The target is a nucleotidyltransferase family protein from Microvirga.

Target sequence: MISDSDGIVAFLQSRPDMLRILRAVETLGLPDCWVGAGFIRNAVWGALTGQPNASSWDDVDVVYFCRSDLSPSRDQALGDALQAVCPDVKWSVKNQARMHIGNDDQPYTDTEDALRHWPECCTAIAARCADRTIALLAPFGLDDLLSMVVRPTPSCASKMGVYRGRVDGKRWQRRWPMLRIDFAPP

Starting binder: MTKKEKKIVELFDFFALEFRVQTYFADFVIDDEEERIKKAKEIFKELVKEYGKKLKKILKEPDNQ

Computed backbone of the complex, before any changes:
């Protein structure tokens, strides 16, 4: 049973398919670069519920923070490079230094700050591989993820429509009926 | 620099990125040094072919467009 951060690390290390993705992202050499959101969340929920783990995610979200090149074309090129080594993956590469505009936020200070503005606490989780070591980034901790709770992050206090729209659109309870979804503002 | 020259420089930046990503990824999965070198040569040859086509396309474009 995955019950803490060491358990998540061991789980990721036991999954060659996930390690392949983390190692591909490592080759980009990007500053403050992590793989997160549904990649981690869906795989952990699959493991907690005894479901098959193959192809448990839709997109693989690669996030990084670089103020010196904000261009979307750079993100596209990075995604194309990843596509060449992992053609079976639907890559999404986004420089978090530019994402505040589309999210109607103040500029972020780093990737962790960007994650603090994601809609659900269980989604604000990322991993990276560096030198055979897996690290986790979890600004709101792991309790919601590991207890199968969906609740809005503090940043969604003024954006509850975004949160509600994601819950309605994702329909996570179809795959994981035991999820507890909290609709109260944070 | 002209618009065409900027495209050529950008193309080489993408070449370098893709070569690095593919060779570093091969380094993670291939233990044998001779096989890693062989793979790097294959990667380079394929990228030269791909990027040669892209360069020819850029060179056919009107200048200052």
């Amino acid at each position: 049973m995955i019950s803490d951060s060491d358990g998540i690390v061991a789980f990721l290390q036991s999954r060659p398919d996930m390690l392949r993705i983390l190692r591909a992202v490592e080759t980009l050499g990007l500053p403050d670069c992590w793989v997160g959101a549904g990649f981690i969340r869906n795989a952990v929920w699959g493991a907690l519920t005894g479901q098959p783990n193959a192809s448990s995610w839709d997109d693989v979200d690669v996030v990084y923070f670089c103020r010196s090149d904000l261009s979307p074309s750079r993100d596209q090129a990075l995604g194309d490079a990843l596509q060449a080594v992992c053609p079976d993956v639907k890559w999404s590469v986004k420089n978090q230094a530019r994402m505040h505009i589309g999210n109607d936020d103040q500029p972020y200070t780093d990737t962790e700050d960007a994650l603090r503005h994601w809609p659900e606490c269980c989604t604000a989780i990322a991993a990276r591989c560096a030198d055979r070591t897996i690290a986790l980034l979890a600004p709101f901790g792991l309790d919601d993820l590991l207890s199968m709770v969906v609740r809005p992050t503090p940043s969604c206090a003024s954006k509850m429509g975004v949160y509600r729209g994601r819950v309605d659109g994702k329909r996570w309870q179809r795959r994981w009926p035991m999820l507890r979804i909290d609709f109260a503002p944070p | 620099m002209t618009k065409k020259e900027k495209k050529i420089v950008e193309l080489f930046d993408f070449f370098a990125l893709e070569f690095r990503v593919q060779t570093y990824f091969a380094d993670f999965v291939i233990d044998d040094e001779e096989e890693r070198i062989k793979k790097a040569k294959e990667i380079f040859k394929e990228l030269v072919k791909e990027y040669g086509k892209k360069l020819k396309k850029i060179l056919k474009e009107p200048d200052n467009q």

All structures and binding changes described here are computed predictions, and none has been checked by measurement.

What happens when the binder's aspartate 27 is changed to asparagine? Asp27 sits in the first helix, but the starting design has no reliable placement on the target, so it has no contacts to report.

Result: Predicted affinity falls, and the starting design remains the current lead. The variant, which loses a negative charge, cannot be placed reliably either, so contacts offer no explanation.

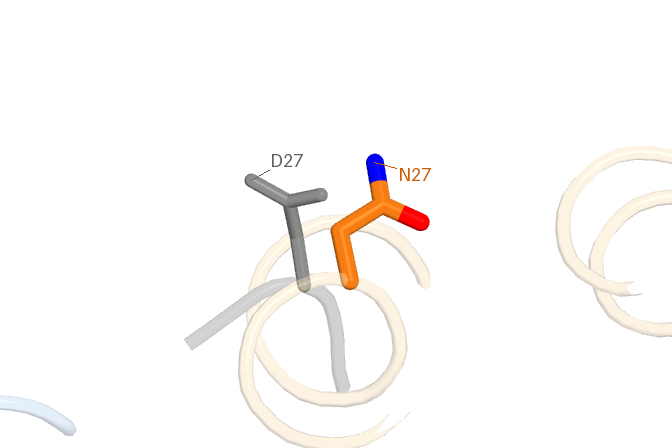
Aspartate 27 to asparagine, with the old side chain in gray and the new in orange; target residues, blue in these close-ups, are too distant to appear here. Dashes in these pictures mark polar contacts in a single prediction; the discussion ignores those that don't recur across predictions.

Does changing leucine 17 to alanine make a difference? Leu17 lies in the same binder helix, with no established partners.

Result: The substitution is expected to hurt. Alanine offers less hydrophobic surface, but with the binding position still uncertain, that is only a possible cause.

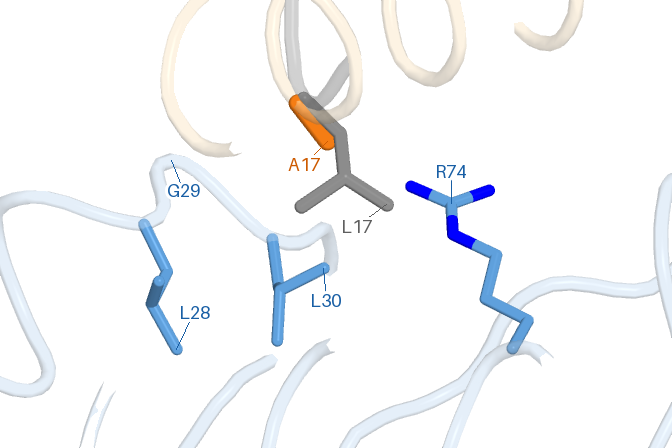
Leucine 17 to alanine, with the binders superimposed near target Leu28, Gly29, Leu30 and Arg74.

How about phenylalanine 14 to tryptophan? What the binder's Phe14 touches from its place in the first helix is also unknown.

Result: Predicted binding is weaker. The larger ring does not settle the binder onto the target, and the reason for the loss is unclear.

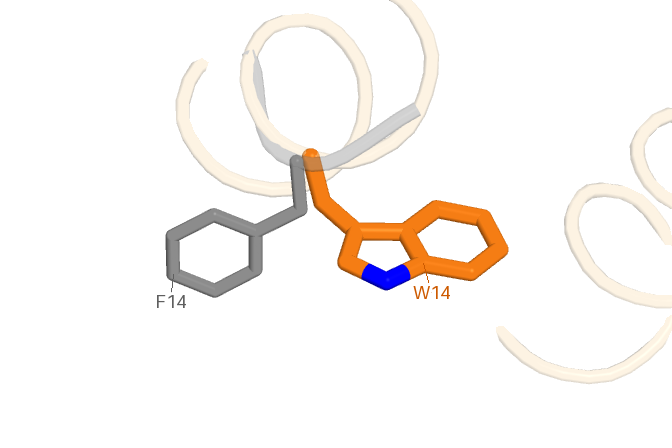
Phenylalanine 14 to tryptophan, with the binders superimposed and no target residue near enough to draw.

What does phenylalanine 25 to tryptophan do, farther along that helix? No contacts can be assigned to Phe25 in the current lead.

Result: This is predicted to be deleterious. The modelled complex remains too uncertain to say why.

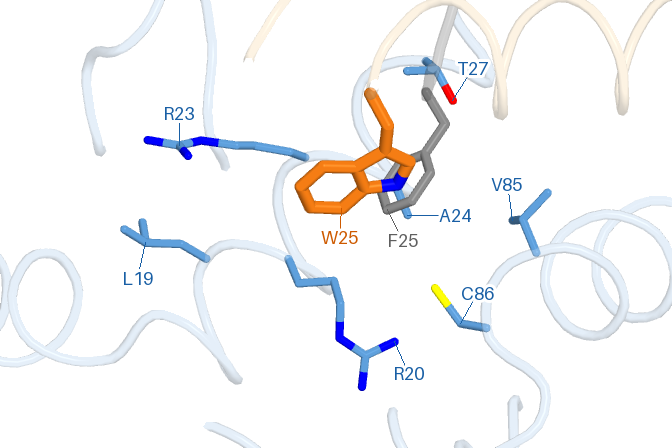
Phenylalanine 25 to tryptophan, with target residues including Arg20, Ala24, Thr27, Val85 and Cys86.

How does the binder respond to valine 21 to threonine? Val21 is another first-helix residue with undefined contacts.

Result: Predicted affinity drops. Threonine replaces a methyl group with a hydroxyl, so a preference for nonpolar character is plausible, though there is no dependable complex to support it.

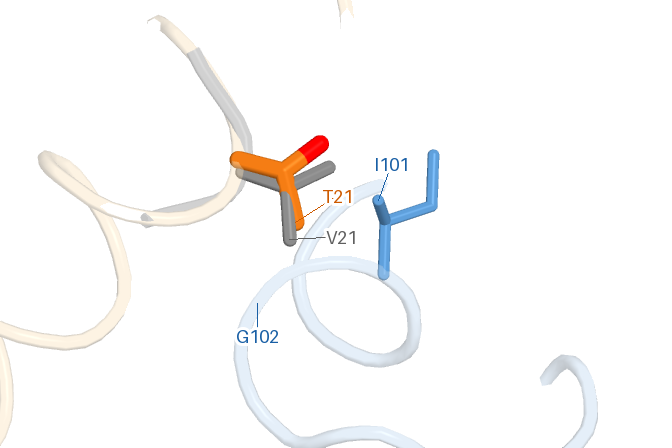
Valine 21 to threonine, with the binders superimposed near target Ile101 and Gly102.

What comes of changing phenylalanine 14 to asparagine? This trial puts a small polar amide in place of the binder ring, whose partners are unknown.

Result: Predicted affinity rises, and the variant becomes the current lead. The binder now has a credible position on the target, although Asn14 only grazes target Ala77. Since tryptophan fares worse here, a bulky aromatic group may hinder docking, and removing it may matter more than any contact asparagine makes.

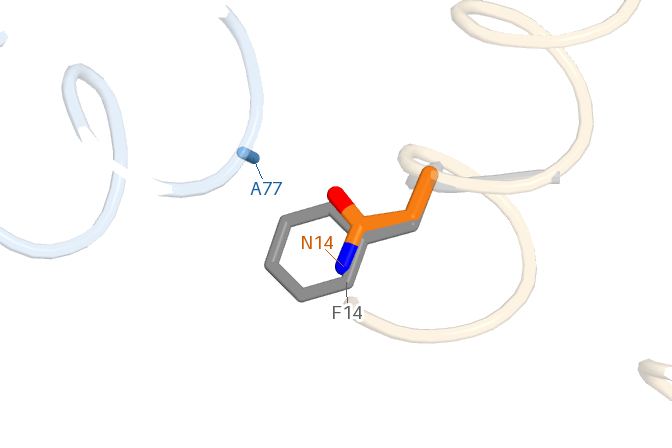
Phenylalanine 14 to asparagine, beside target Ala77.

What is the effect of phenylalanine 28 to arginine? In the current lead, Phe28 reaches from the first helix to rest against target Arg23 and Thr27.

Result: Predicted binding is much weaker, and the binder loses its defined position. A positive charge near target Arg23 may be unfavorable, as may the loss of the ring's packing.

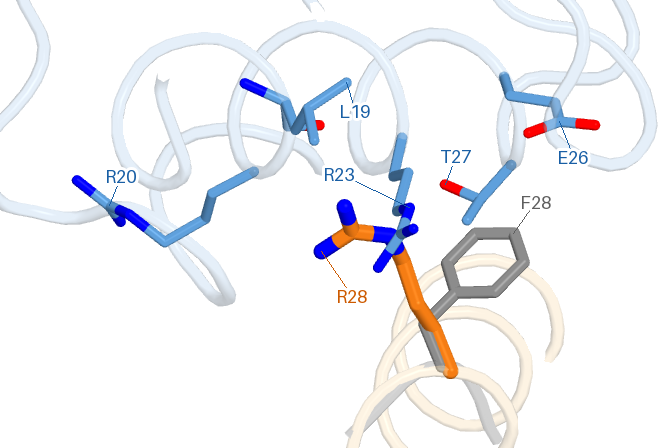
Phenylalanine 28 to arginine, superimposed near target Leu19, Arg20, Arg23, Glu26 and Thr27.

And phenylalanine 28 to leucine? The same binder ring, lying against target Arg23 and Thr27, now gives way to a smaller nonpolar group.

Result: The substitution is expected to hurt badly, and the docking again becomes uncertain. Charge cannot explain both losses, which suggests that the ring's size and flat face matter.

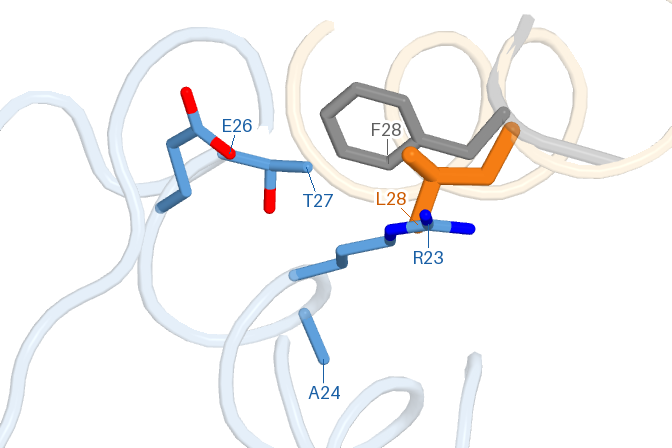
Phenylalanine 28 to leucine, superimposed near target Arg23, Ala24, Glu26 and Thr27.

What follows from changing the binder's arginine 20 to isoleucine? This first-helix arginine makes only glancing contact with target Thr27 and Leu28.

Result: Predicted affinity falls sharply, leaving no trustworthy complex. Such light contacts do not account for so large a loss.

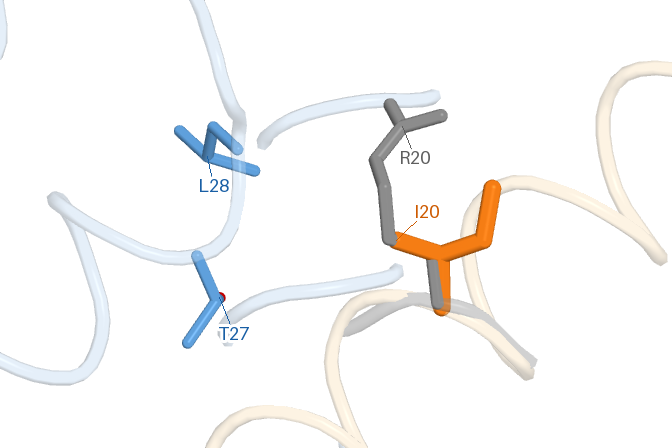
Binder arginine 20 to isoleucine, superimposed near target Thr27 and Leu28.

How does leucine 17 to phenylalanine fare? In the current lead, the binder's Leu17 nestles against Ala77, Leu78 and Ala81 on a target helix.

Result: It is predicted to be strongly deleterious, and the binder can no longer be placed with confidence. The ring may be too bulky for this patch. Alanine also scores worse, albeit in the starting design, so leucine may offer a suitable intermediate size.

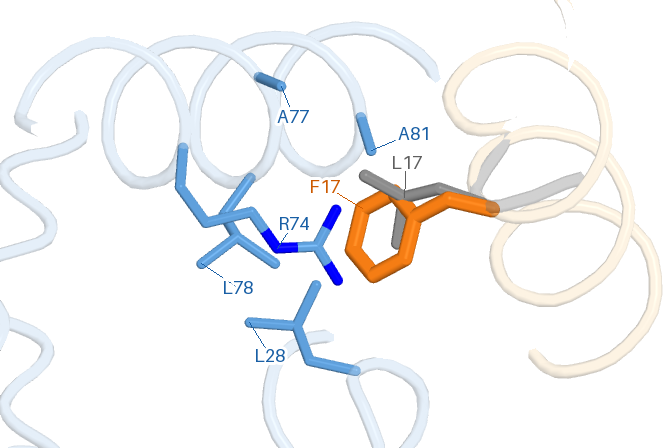
Leucine 17 to phenylalanine, superimposed near target Leu28, Arg74, Ala77, Leu78 and Ala81.

What about glutamate 10 to glutamine? Glu10, earlier in the binder's first helix, just brushes target Ser73.

Result: The substitution is predicted to be neutral and is not kept. Gln10 has no lasting contact with the target, so the charge at this peripheral position probably matters little.

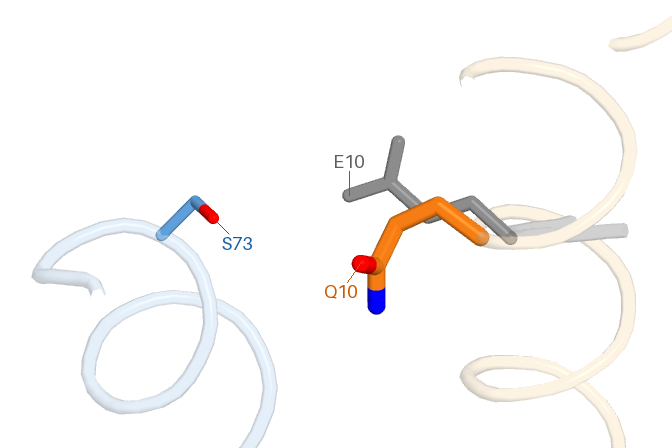
Glutamate 10 to glutamine, beside target Ser73.

Does tyrosine 24 to asparagine shift the prediction? Tyr24, in the binder's first helix, leans on target Thr27.

Result: Predicted binding is weaker, and the binder's placement becomes unreliable. Asparagine is probably too short and polar to replace the ring's packing against the threonine.

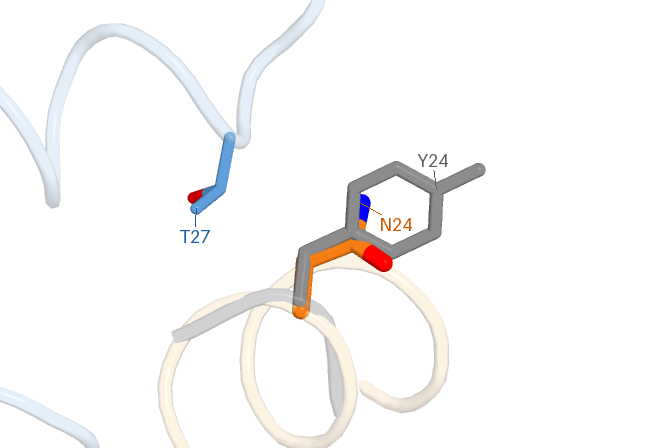
Tyrosine 24 to asparagine, beside target Thr27.

What happens with valine 29 to glutamate? Val29 belongs to the same binder helix and makes no consistent contact with the target.

Result: The substitution is expected to help, and it joins Asn14 in the current lead. Glu29 forms a salt bridge with target Arg20, while binder Phe25 gains packing against target Thr27, and binder Phe28 against target Glu26. The charge pair plausibly steadies this stretch of helix against the target.

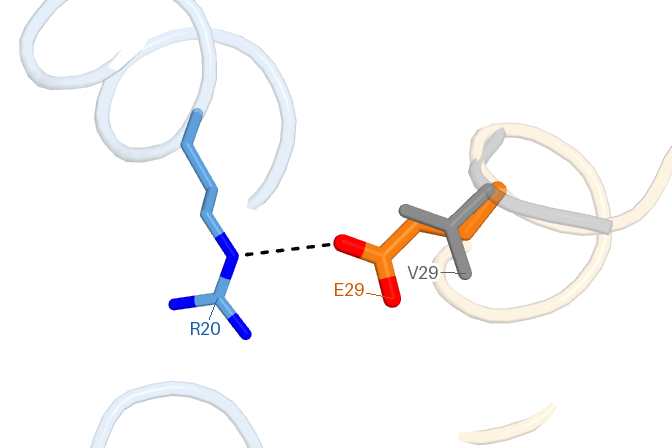
Valine 29 to glutamate, beside target Arg20.

How does the design take phenylalanine 25 to isoleucine? The binder's Phe25 now sits among target Arg20, Ala24, Thr27, Val85 and Cys86.

Result: Predicted affinity falls steeply, and no clear binding position remains. The ring spans two target helices, a gap that isoleucine may not fill. Tryptophan's loss in the starting design hints that extra size is not the answer either.

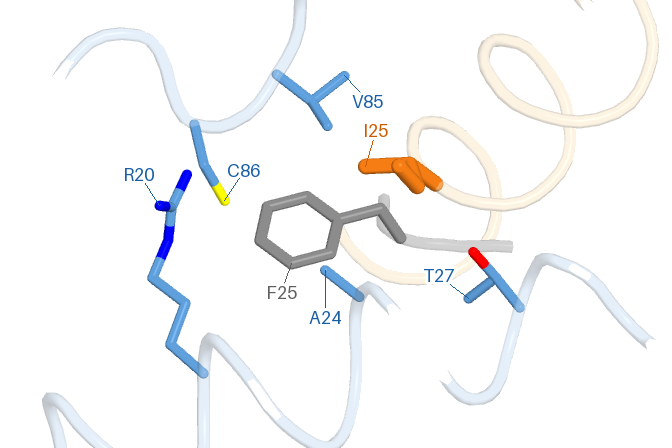
Phenylalanine 25 to isoleucine, with target Arg20, Ala24, Thr27, Val85 and Cys86.

What does arginine 20 to leucine do to the binder? In the current lead, this arginine forms a hydrogen bond to the backbone of target Thr27.

Result: Predicted binding is far weaker, and the complex becomes uncertain. Neither leucine nor isoleucine has a side chain that can donate a hydrogen bond, so a long polar group may be needed here, though the bond is not evident in the earlier lead.

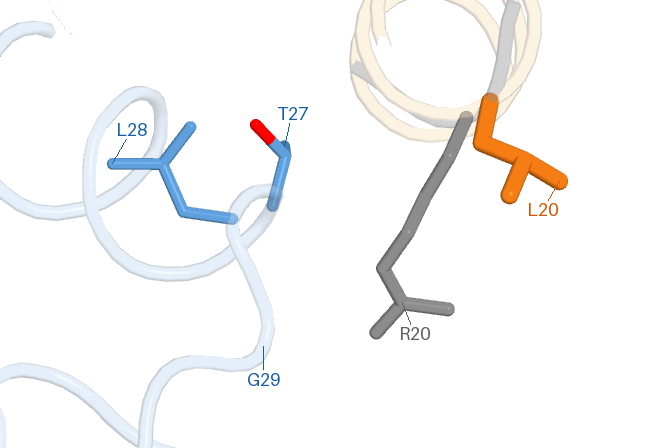
Binder arginine 20 to leucine, with target Thr27, Leu28 and Gly29.

What is the effect of glutamate 18 to histidine? Glu18, in the binder's first helix, lies against target Ala81.

Result: Predicted affinity rises greatly, and His18 is carried into the current lead. It still rests on target Ala81, while binder Phe25 loses its contact with target Thr27, so the contacts alone do not explain the gain. Histidine may suit the nonpolar surface better, or it may help to remove a negative charge near target Asp80.

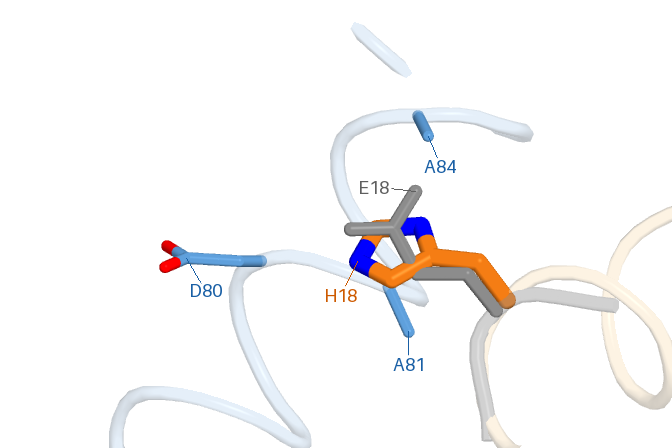
Glutamate 18 to histidine, with target Asp80, Ala81 and Ala84.

How about glutamine 22 to leucine? One helical turn along the binder from His18, Gln22 presses against target Val85.

Result: The substitution is predicted to be highly deleterious and is dropped. Leu22 still meets target Val85, but binder Phe25 loses its packing against target Cys86. The branched side chain may disturb the fit of the neighboring ring.

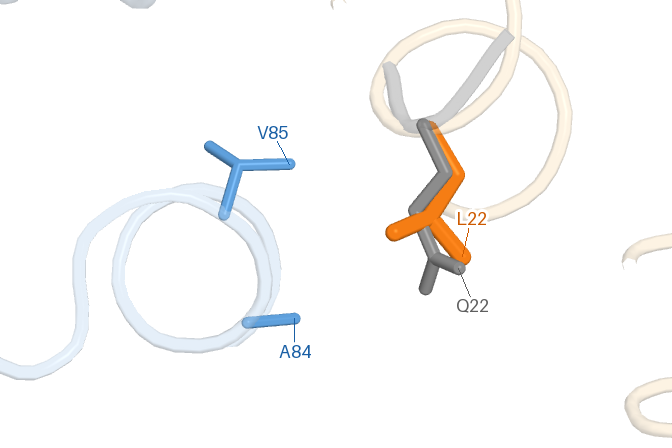
Glutamine 22 to leucine, with target Ala84 and Val85.

The best design overall carries phenylalanine 14 to asparagine, glutamate 18 to histidine and valine 29 to glutamate. Its predicted binding is far stronger than that of the starting design, and its interface is modelled with confidence.

Final binder: MTKKEKKIVELFDNFALHFRVQTYFADFEIDDEEERIKKAKEIFKELVKEYGKKLKKILKEPDNQ

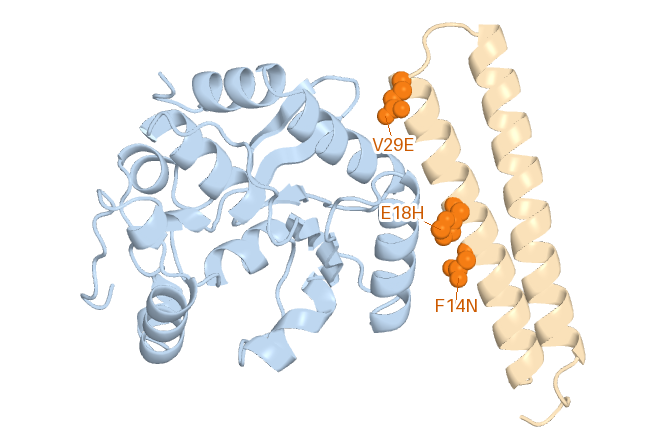
The whole final complex, with the target in pale blue, the binder in pale orange and the substituted side chains Asn14, His18 and Glu29 as orange spheres.

For this target, the predictions favor a binder helix laid across a largely nonpolar, helical surface. Binder Leu17 covers target Ala77, Leu78 and Ala81, while binder Val21 fits among target Thr27, Leu28, Ala81 and Val85. The binder's aromatic rings extend this core: Tyr24 on target Thr27, Phe25 among target Arg20, Ala24, Val85 and Cys86, and Phe28 on target Arg23 and Thr27.

Around that core, they favor polar binder residues: Arg20 to hydrogen-bond with the backbone of target Thr27, Glu29 to pair with the target's Arg20, His18 against target Ala81, Gln22 against target Val85, and a small Asn14 at the edge. They disfavor aromatic bulk at binder position 14, resizing Leu17, making position 21 polar, replacing the rings at 24, 25 or 28, and putting branched hydrophobic side chains at 20 or 22.